The target is Cmr5, a protein associated with the type III-B CRISPR RAMP module of a Blastocatellia bacterium. The site combines helical surfaces near both ends of its chain with the adjoining loops.

Target sequence: MLTRSQKLAQLVYEKVSAHGDRSKDEKDKYGAMAQKLPVLVRTAGLAQAIAFLEAKSKSKGGEMNGHLLKDLSGVLGLSSEEFVRKCREVELIGYLRLTQDVLAALLWFKRFSVSVLEDK

The starting binder is an antibody Fv: VH: EVKLVESGGGLVQPGGSRKLSCAASGFTLSSHVMAWVRQAPGKGPEWVAFIFDEEGATYYADTVTGRFTISRENAKNTLYLEMSSLRSEDTAMYYCARGYRIKGKGGYSFYWGQGTSVTVSS VL: DVVMTQTPLSLPVSLGDQASISCRSSQSLVHENGNNRFHWYLQKPGQSPKLLIYKASNRYSGVPDRFSGSGSGTDFTLKISRVEAEDLGVYFCSQIKVLPFTFGGGTKLEIK

This is the structural model for those sequences.
């Protein structure tokens, strides 16, 4: 019987490992954002952090940020559009719960971006 | 050269405890995914436990959850597996394994040590 | 968990024969980029398993070209064009697409 954290690890590993054969530049972009987002959620809040990620995904050269947004949303059982909307609109108690869920998932994204994607 | 040397196996009674060690050389243990994998006689291998990053996040097989603990001691470059409440089905050769990115065409795999045998029997 | 089913369990051969080993997974091992998260290992007598073929079809460093891997998704094959004595041992398929990672039960390649 898996813990909640181990269930997240299963979901996140499948998403992150899919990028393992991309170029070093692509993997570095994905990993850099995966490492940045937990800090941004804690310092600026969930809604602002996810809006930042969405904006970066739409900018020139933002394809890997788009992949991260899609992967994170998918781990939470949502489309990217649903996830972004939920981060913006959910009420206070639900916002706290969603923030905790996002941070738990992002921890695994950070871990696997280092342990699985980096060439060292 | 990368080396993984396991020790601490042996005969143990059901319900007993055992601590396995894996001495690593040729690389920094905390920089890699490290794991224990076991192979029961005549059967395919089974991943038992992983430790993923410098912060020590772990993942356990369902068959050992709550009974086994993976840990490491970075100063000694050594990986551990603490096993408790041992059962006859835990009888196996236990290998330490290191994850790595494959050079050339890419990919990810594990390098295995030599193994240490654990036998759980009355 | 992803179940990996190997056939045959035992494969007796004469030296110089061609050998063929199959592995089937209970779910697809290919990612959207077309790469299979599937490996073959060889465990020689008295040794630990060693990587032989990675990503279904790529020979690991030092592996002779008489070994070839093929297949994608759920069905994978390892072929040895001309068996030599050093090829004897137990072959394991392995998936690393989904945690927990899993192995097949093994195929023992042995002399008739």
């Amino acid at each position: 019987m898996l813990t909640r954290s181990q269930k997240l690890a299963q979901l996140v590993y499948e998403k992150v490992s899919a990028h393992g054969d991309r170029s070093k530049d692509e993997k570095d972009k994905y990993g850099a954002m995966a490492q940045k987002l937990p800090v941004l959620v804690r310092t600026a809040g969930l809604a602002q952090a996810i809006a930042f990620l969405e904006a970066k995904s739409k900018s020139k050269g933002g394809e890997m940020n788009g992949h991260l947004l899609k992967d994170l949303s998918g781990v939470l059982g949502l489309s990217s559009e649903e996830f972004v909307r939920k981060c913006r609109e959910v009420e206070l108690i639900g916002y706290l719960r969603l923030t905790q869920d996002v941070l738990a998932a992002l921890l695994w994204f950070k871990r696997f971006s280092v342990s699985v994607l980096e060439d060292k | 050269e990368v080396k993984l040397v396991e020790s601490g196996g042996g005969l143990v009674q059901p319900g007993g405890s055992r601590k396995l060690s894996c001495a690593a050389s040729g690389f920094t243990l905390s920089s890699h995914v490290m794991a224990w994998v076991r192979q029961a006689p005549g059967k395919g291998p089974e991943w038992v436990a992983f430790i993923f990053d410098e912060e020590g996040a772990t993942y356990y097989a369902d068959t050992v959850t709550g009974r086994f603990t993976i840990s490491r001691e970075n100063a000694k470059n050594t990986l551990y597996l603490e096993m408790s409440s041992l059962r006859s089905e835990d009888t196996a050769m236990y290998y330490c394994a290191r994850g790595y990115r494959i050079k050339g065409k890419g990919g990810y795999s594990f390098y295995w040590g030599q193994g240490t045998s654990v036998t759980v029997s009355s | 968990d992803v179940v990996m089913t190997q056939t045959p369990l035992s494969l007796p051969v004469s030296l110089g024969d061609q050998a063929s080993i199959s592995c089937r997974s209970s779910q697809s091992l290919v990612h959207e980029n077309g790469n299979n998260r599937f490996h073959w290992y060889l465990q020689k007598p008295g040794q630990s398993p060693k990587l032989l073929i990675y990503k279904a079809s790529n020979r690991y460093s030092g592996v002779p070209d008489r070994f070839s891997g093929s297949g994608s998704g759920t069905d994978f094959t390892l072929k040895i064009s001309r068996v030599e004595a050093e090829d004897l041992g137990v072959y394991f398929c392995s998936q690393i697409k989904v945690l927990p990672f899993t192995f097949g039960g093994g195929t023992k390649l042995e002399i008739k």

Binder residues carry the prefix H: (heavy chain) or L: (light chain) and are numbered sequentially along each chain; unprefixed residues belong to the target. All structures and outcomes here are model predictions, not experimental results.

The first trial changes H:Arg101 to Ile and H:Tyr108 to Arg, both in CDR-H3. The original arginine pairs with Asp119 and hydrogen-bonds to the backbone of Gly20 and Val116, but lies near the like-charged Lys27; the tyrosine grazes Ser115 and Val116. With these replacements, binding would probably be about the same. H:Ile101 rests against Asp119, while H:Arg108 hydrogen-bonds to the backbone of Ser115, Val116 and Glu118, so gains may offset losses. The starting design remains the current lead.

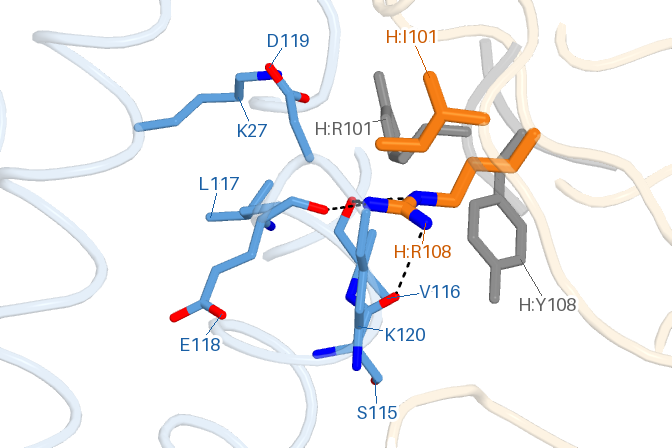
H:Arg101 to Ile and H:Tyr108 to Arg near Lys27 and Ser115 through Lys120, with old side chains gray, new ones orange and target residues blue. In every panel, a dashed line is a polar contact in that particular model; the text counts only contacts that most of the models share.

The second trial changes H:Ala57 to Tyr and H:Gly106 to Asn. The alanine, in CDR-H2, lies against Trp108 and Arg111, and the glycine brushes Asp21. The modelled complex appears far less stable than the current lead. No reliable binding arrangement emerges, though a ring might crowd the alanine's space.

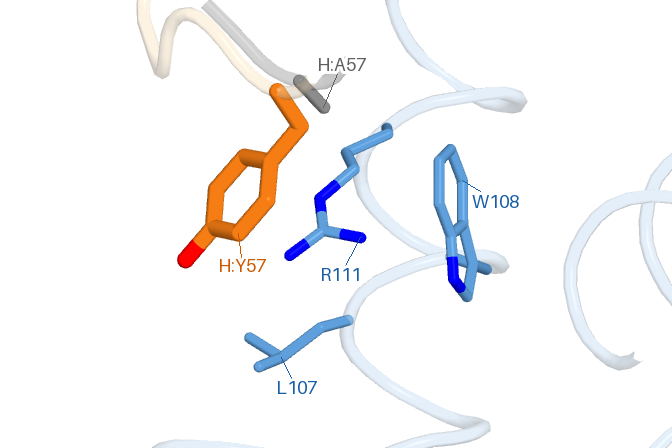
H:Ala57 to Tyr beside Leu107, Trp108 and Arg111.

The third trial combines H:Ala57 to Tyr with H:Asp53 to Trp, replacing both of these neighbours of Arg111, including the aspartate that forms a salt bridge with it. This binder is predicted to bind far less tightly. Its placement is uncertain; added bulk and lost charge pairing are both plausible causes.

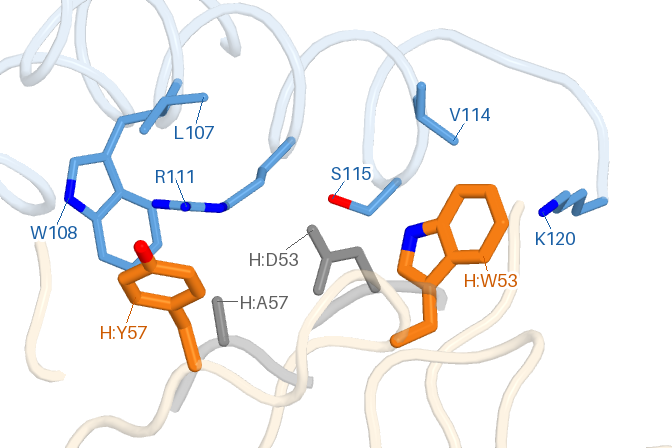
H:Ala57 to Tyr and H:Asp53 to Trp near Trp108, Arg111 and Ser115.

The fourth trial changes H:Thr58 to Ile and L:Leu99 to Val. The threonine skims Gln6 and Trp108, whereas the leucine, in CDR-L3, sits against Gln10 and Tyr13 and makes a backbone hydrogen bond to Gln10. All told, the variant is expected to bind much more weakly. The model cannot place it confidently, but valine may be too short to preserve the packing.

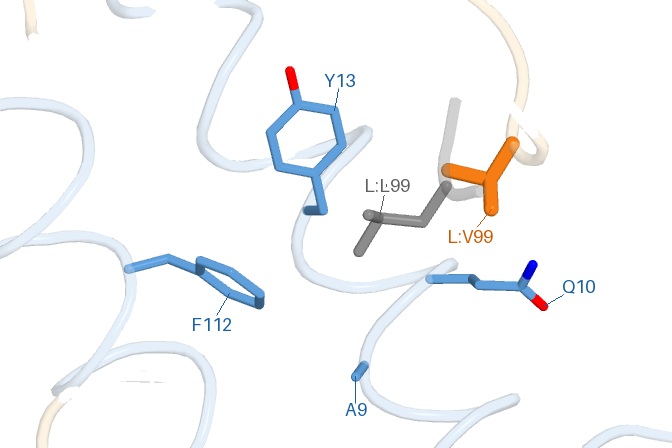
L:Leu99 to Val beside Ala9, Gln10, Tyr13 and Phe112.

The fifth trial changes H:Asp53 to Glu and H:Arg101 to Leu, residues that pair with Arg111 and Asp119 respectively. In silico, this should raise affinity. The longer H:Glu53 reaches Val114 and Ser115 and forms a salt bridge with Lys120. H:Leu101 settles against Val116, Leu117 and Glu118, and H:Tyr108 closes on Val116, although H:Glu55 loses its salt bridge with Lys110. Better nonpolar packing and relief of repulsion near Lys27 may contribute, but neither replacement is tested alone. Both are carried forward in the new current lead.

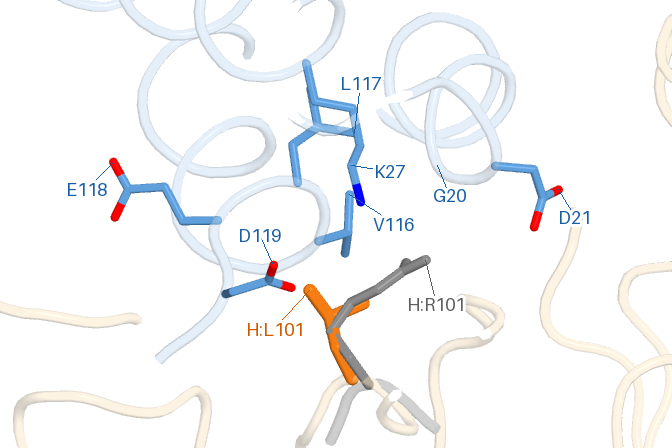
H:Arg101 to Leu near Lys27, Val116, Leu117, Glu118 and Asp119.

The sixth trial changes H:Tyr59 to Asp and L:Ile96 to Tyr. The tyrosine covers Gln6, Ala9 and Gln10 and hydrogen-bonds to Gln10; the isoleucine bonds to Tyr13 through its backbone. Binding would probably be severely compromised. No dependable structure results, though a small, charged aspartate seems a poor substitute for a ring on this uncharged patch.

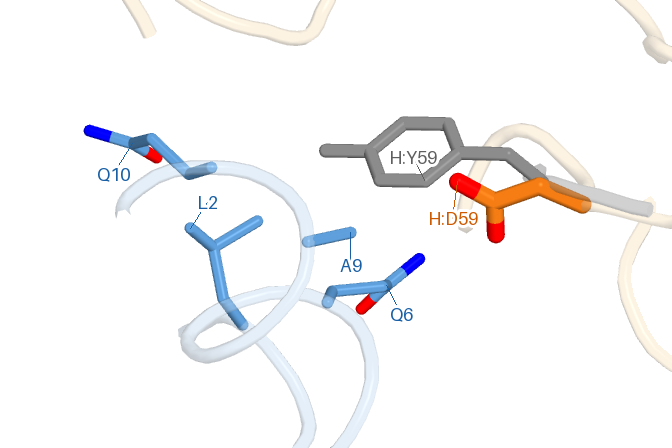
H:Tyr59 to Asp beside Leu2, Gln6, Ala9 and Gln10.

The seventh trial changes H:Thr58 to Gln and H:Tyr59 to Arg, altering the light touch on Gln6 and Trp108 and the ring over Gln6, Ala9 and Gln10. The computed complex appears much less stable. Its geometry is unresolved, so loss of the ring is only a suspected cause.

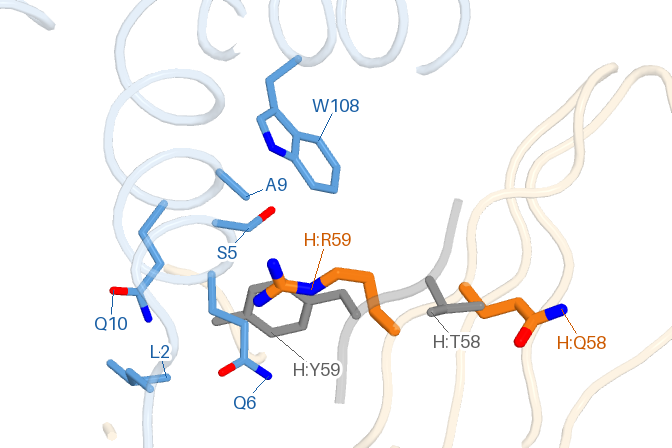
H:Thr58 to Gln and H:Tyr59 to Arg near Gln6, Ala9, Gln10 and Trp108.

The eighth trial pairs H:Tyr59 to Arg, over that same patch, with H:His32 to Arg, where the CDR-H1 histidine leans on Lys120. The binder is predicted to bind far less tightly. H:Arg32 adds a hydrogen bond to the Lys120 backbone, but H:Arg59 scarcely reaches Gln6. The bond from the H:Tyr60 backbone to Gln6 disappears, as does the H:Glu53 salt bridge. A flexible arginine apparently cannot reproduce the ring's broad contact.

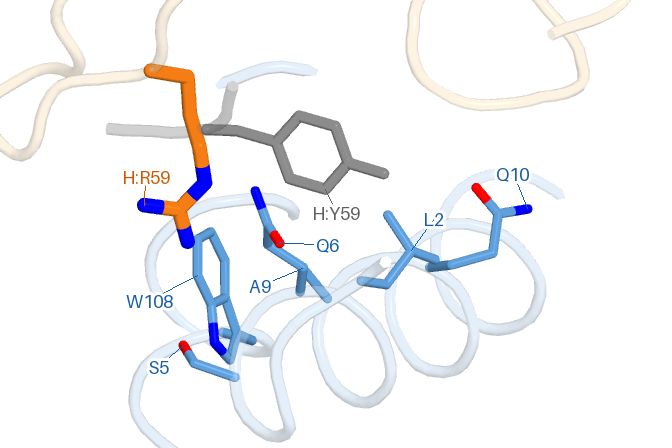
H:Tyr59 to Arg near Leu2, Gln6, Ala9 and Gln10.

The ninth trial changes L:His31 to Arg and L:Leu99 to Thr. The histidine, in CDR-L1, contacts Glu14 and Ala18 and hydrogen-bonds to Ser17; the leucine now touches Phe112 as well as Gln10 and Tyr13. Overall, the variant is expected to bind much more weakly. Its position is uncertain, but threonine, like valine, may leave the leucine's space underfilled.

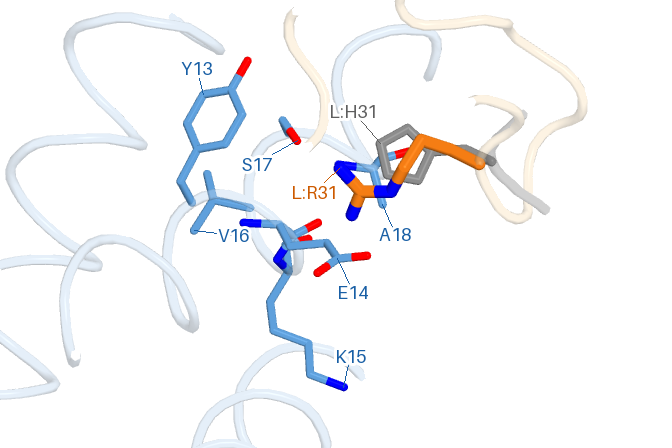
L:His31 to Arg near Glu14, Ser17 and Ala18, with the variant laid onto the earlier design's pose.

The tenth trial changes H:Val33 to Ala and L:His31 to Asn. The valine rests on Ser115, and the histidine on Glu14, Ser17 and Ala18. In silico, affinity should hardly change. H:Ala33 only grazes Ser115, and L:Asn31 only Ala18 and Asp21, suggesting that the original contacts are dispensable. Neither replacement is kept.

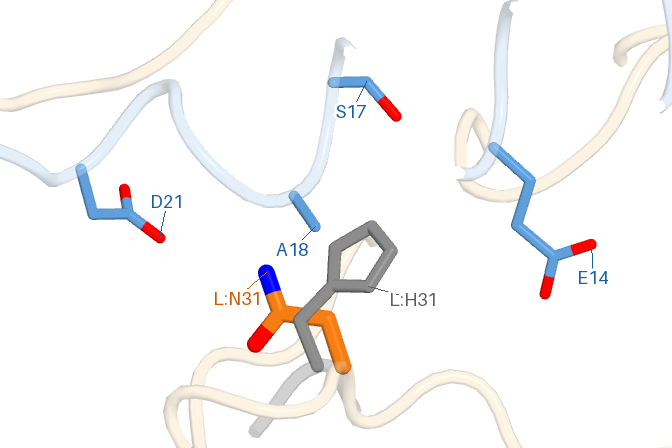
L:His31 to Asn near Glu14, Ser17, Ala18 and Asp21.

The eleventh trial changes H:Gly106 to Arg and H:Tyr108 to Asp. The glycine brushes Gly20 and Asp21, and the tyrosine lies on Val116. Binding would probably be greatly weakened. The binder shifts, neither new residue holds a contact, and H:Leu101 leaves Val116. Aspartate may be too short and polar for a surface that both tyrosine and arginine can reach, or the loop may need its glycine.

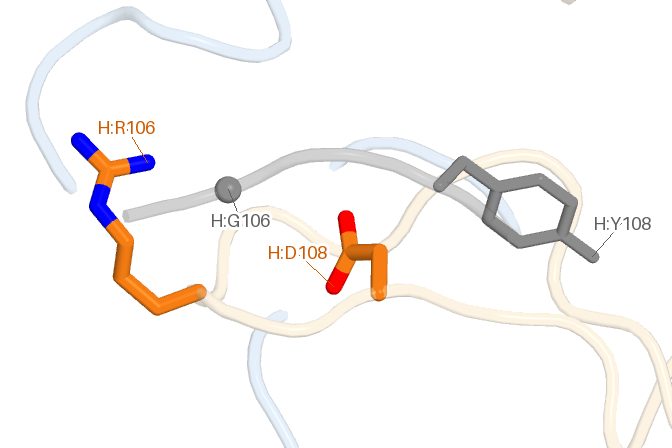
H:Tyr108 to Asp and H:Gly106 to Arg, with the old binder laid onto the new pose and no target residue close enough to draw.

The twelfth trial combines L:His31 to Arg, beside Glu14, Ser17 and Ala18, with L:Phe101 to Met, whose ring meets Tyr13. The modelled complex appears far less stable. L:Arg31 keeps Ala18 and bonds to the Glu14 backbone, but L:Met101 makes only glancing contact with Tyr13. Lost aromatic packing is a plausible cause, although the arginine may share responsibility.

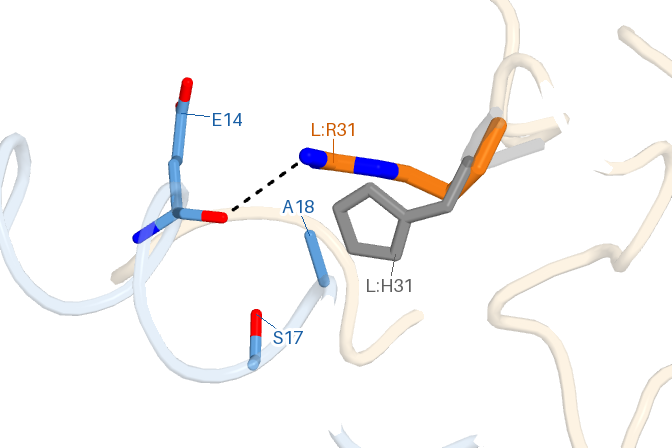
L:His31 to Arg beside Glu14, Ser17 and Ala18.

The thirteenth trial changes H:Glu55 to Asp and L:Phe38 to Leu. The glutamate now pairs with Arg111, while the phenylalanine has no lasting target contact. This binder is predicted to bind more tightly. H:Asp55 keeps the salt bridge, H:Phe52 gains contact with Arg111, and L:Leu38 remains off the interface. The shorter acid may seat Arg111 better, though an indirect effect of the leucine cannot be excluded. Both replacements enter the current lead.

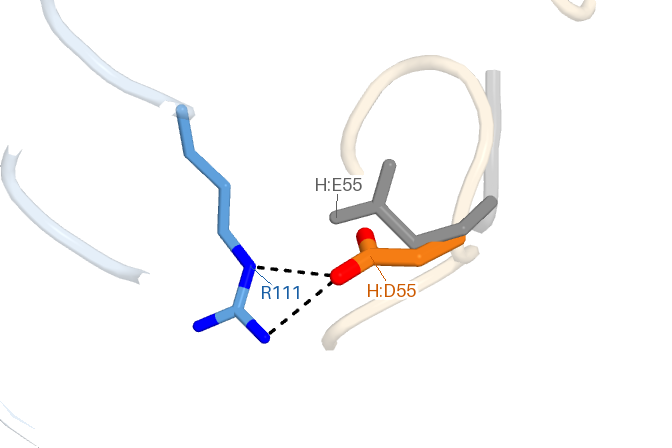
H:Glu55 to Asp beside Arg111.

The fourteenth trial changes L:His31 to Asn and L:Ile96 to Asp. The histidine touches Ser17 and Ala18, and the isoleucine's backbone bonds to Tyr13. On balance, the variant is expected to bind about as strongly. L:Asn31 makes only faint contacts, while L:Asp96 preserves the backbone bond, which presumably depends little on the side chain. CDR-H3 gains hydrogen bonds to Gly20 and Lys27, but H:Phe52 releases Arg111. The current lead stands.

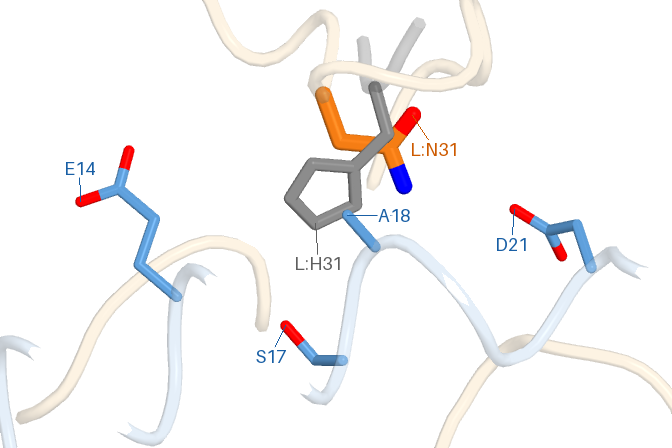
L:His31 to Asn near Glu14, Ser17, Ala18 and Asp21.

The fifteenth trial changes H:Tyr59 to Phe and H:Gly106 to Leu. The tyrosine covers Gln6, Ala9 and Gln10, and the glycine grazes Gly20. In silico, this should lower affinity. H:Phe59 retains the packing and adds Leu2 but lacks the hydrogen bond to Gln10, and H:Leu106 finds no stable partner. Either the missing hydroxyl or reduced loop flexibility could account for the decline.

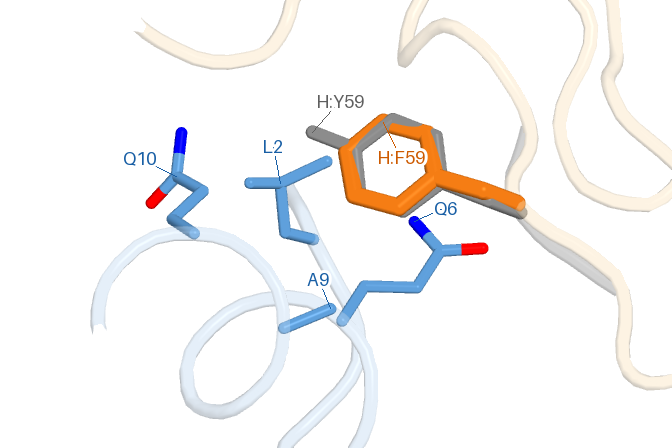
H:Tyr59 to Phe beside Leu2, Gln6, Ala9 and Gln10.

The best design is therefore that of the thirteenth trial, carrying H:Asp53 to Glu, H:Glu55 to Asp, H:Arg101 to Leu and L:Phe38 to Leu. Its interface is confidently modelled, and its predicted binding is far better than that of the start.

Final sequence: VH: EVKLVESGGGLVQPGGSRKLSCAASGFTLSSHVMAWVRQAPGKGPEWVAFIFEEDGATYYADTVTGRFTISRENAKNTLYLEMSSLRSEDTAMYYCARGYLIKGKGGYSFYWGQGTSVTVSS VL: DVVMTQTPLSLPVSLGDQASISCRSSQSLVHENGNNRLHWYLQKPGQSPKLLIYKASNRYSGVPDRFSGSGSGTDFTLKISRVEAEDLGVYFCSQIKVLPFTFGGGTKLEIK

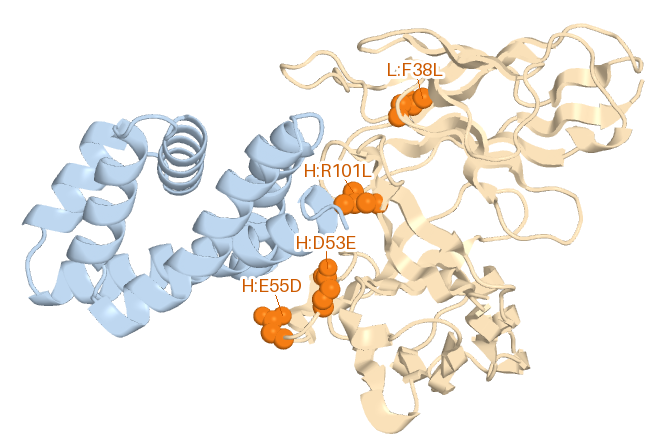
The final complex, with the target pale blue, the binder pale orange and side chains that differ from the start as orange spheres.

Along the target's N-terminal helix, the predictions favor a ring with a hydrogen-bonding hydroxyl at H:Tyr59, against Gln6, Ala9 and Gln10, and sizeable nonpolar side chains at L:Leu99 and L:Phe101, around Tyr13. Toward the C-terminus, they favor H:Asp55 paired with Arg111, H:Glu53 reaching Val114 and Ser115, and H:Leu101 and H:Tyr108 covering Val116. H:Phe52 on Trp108, Arg111 and Phe112, and the salt bridges from L:Arg37 and L:Lys55 to Asp21, also support the modelled interface but are never varied.

Because replacements always come in pairs, the cautions are inferences. The predictions disfavor bulky rings at H:Asp53 and H:Ala57, any tested substitute for H:Thr58, H:Tyr59 or H:Gly106, shorter residues at L:Leu99, loss of the L:Phe101 ring, aspartate at H:Tyr108 and arginine at L:His31. They leave room for alanine at H:Val33, asparagine at L:His31 and aspartate at L:Ile96.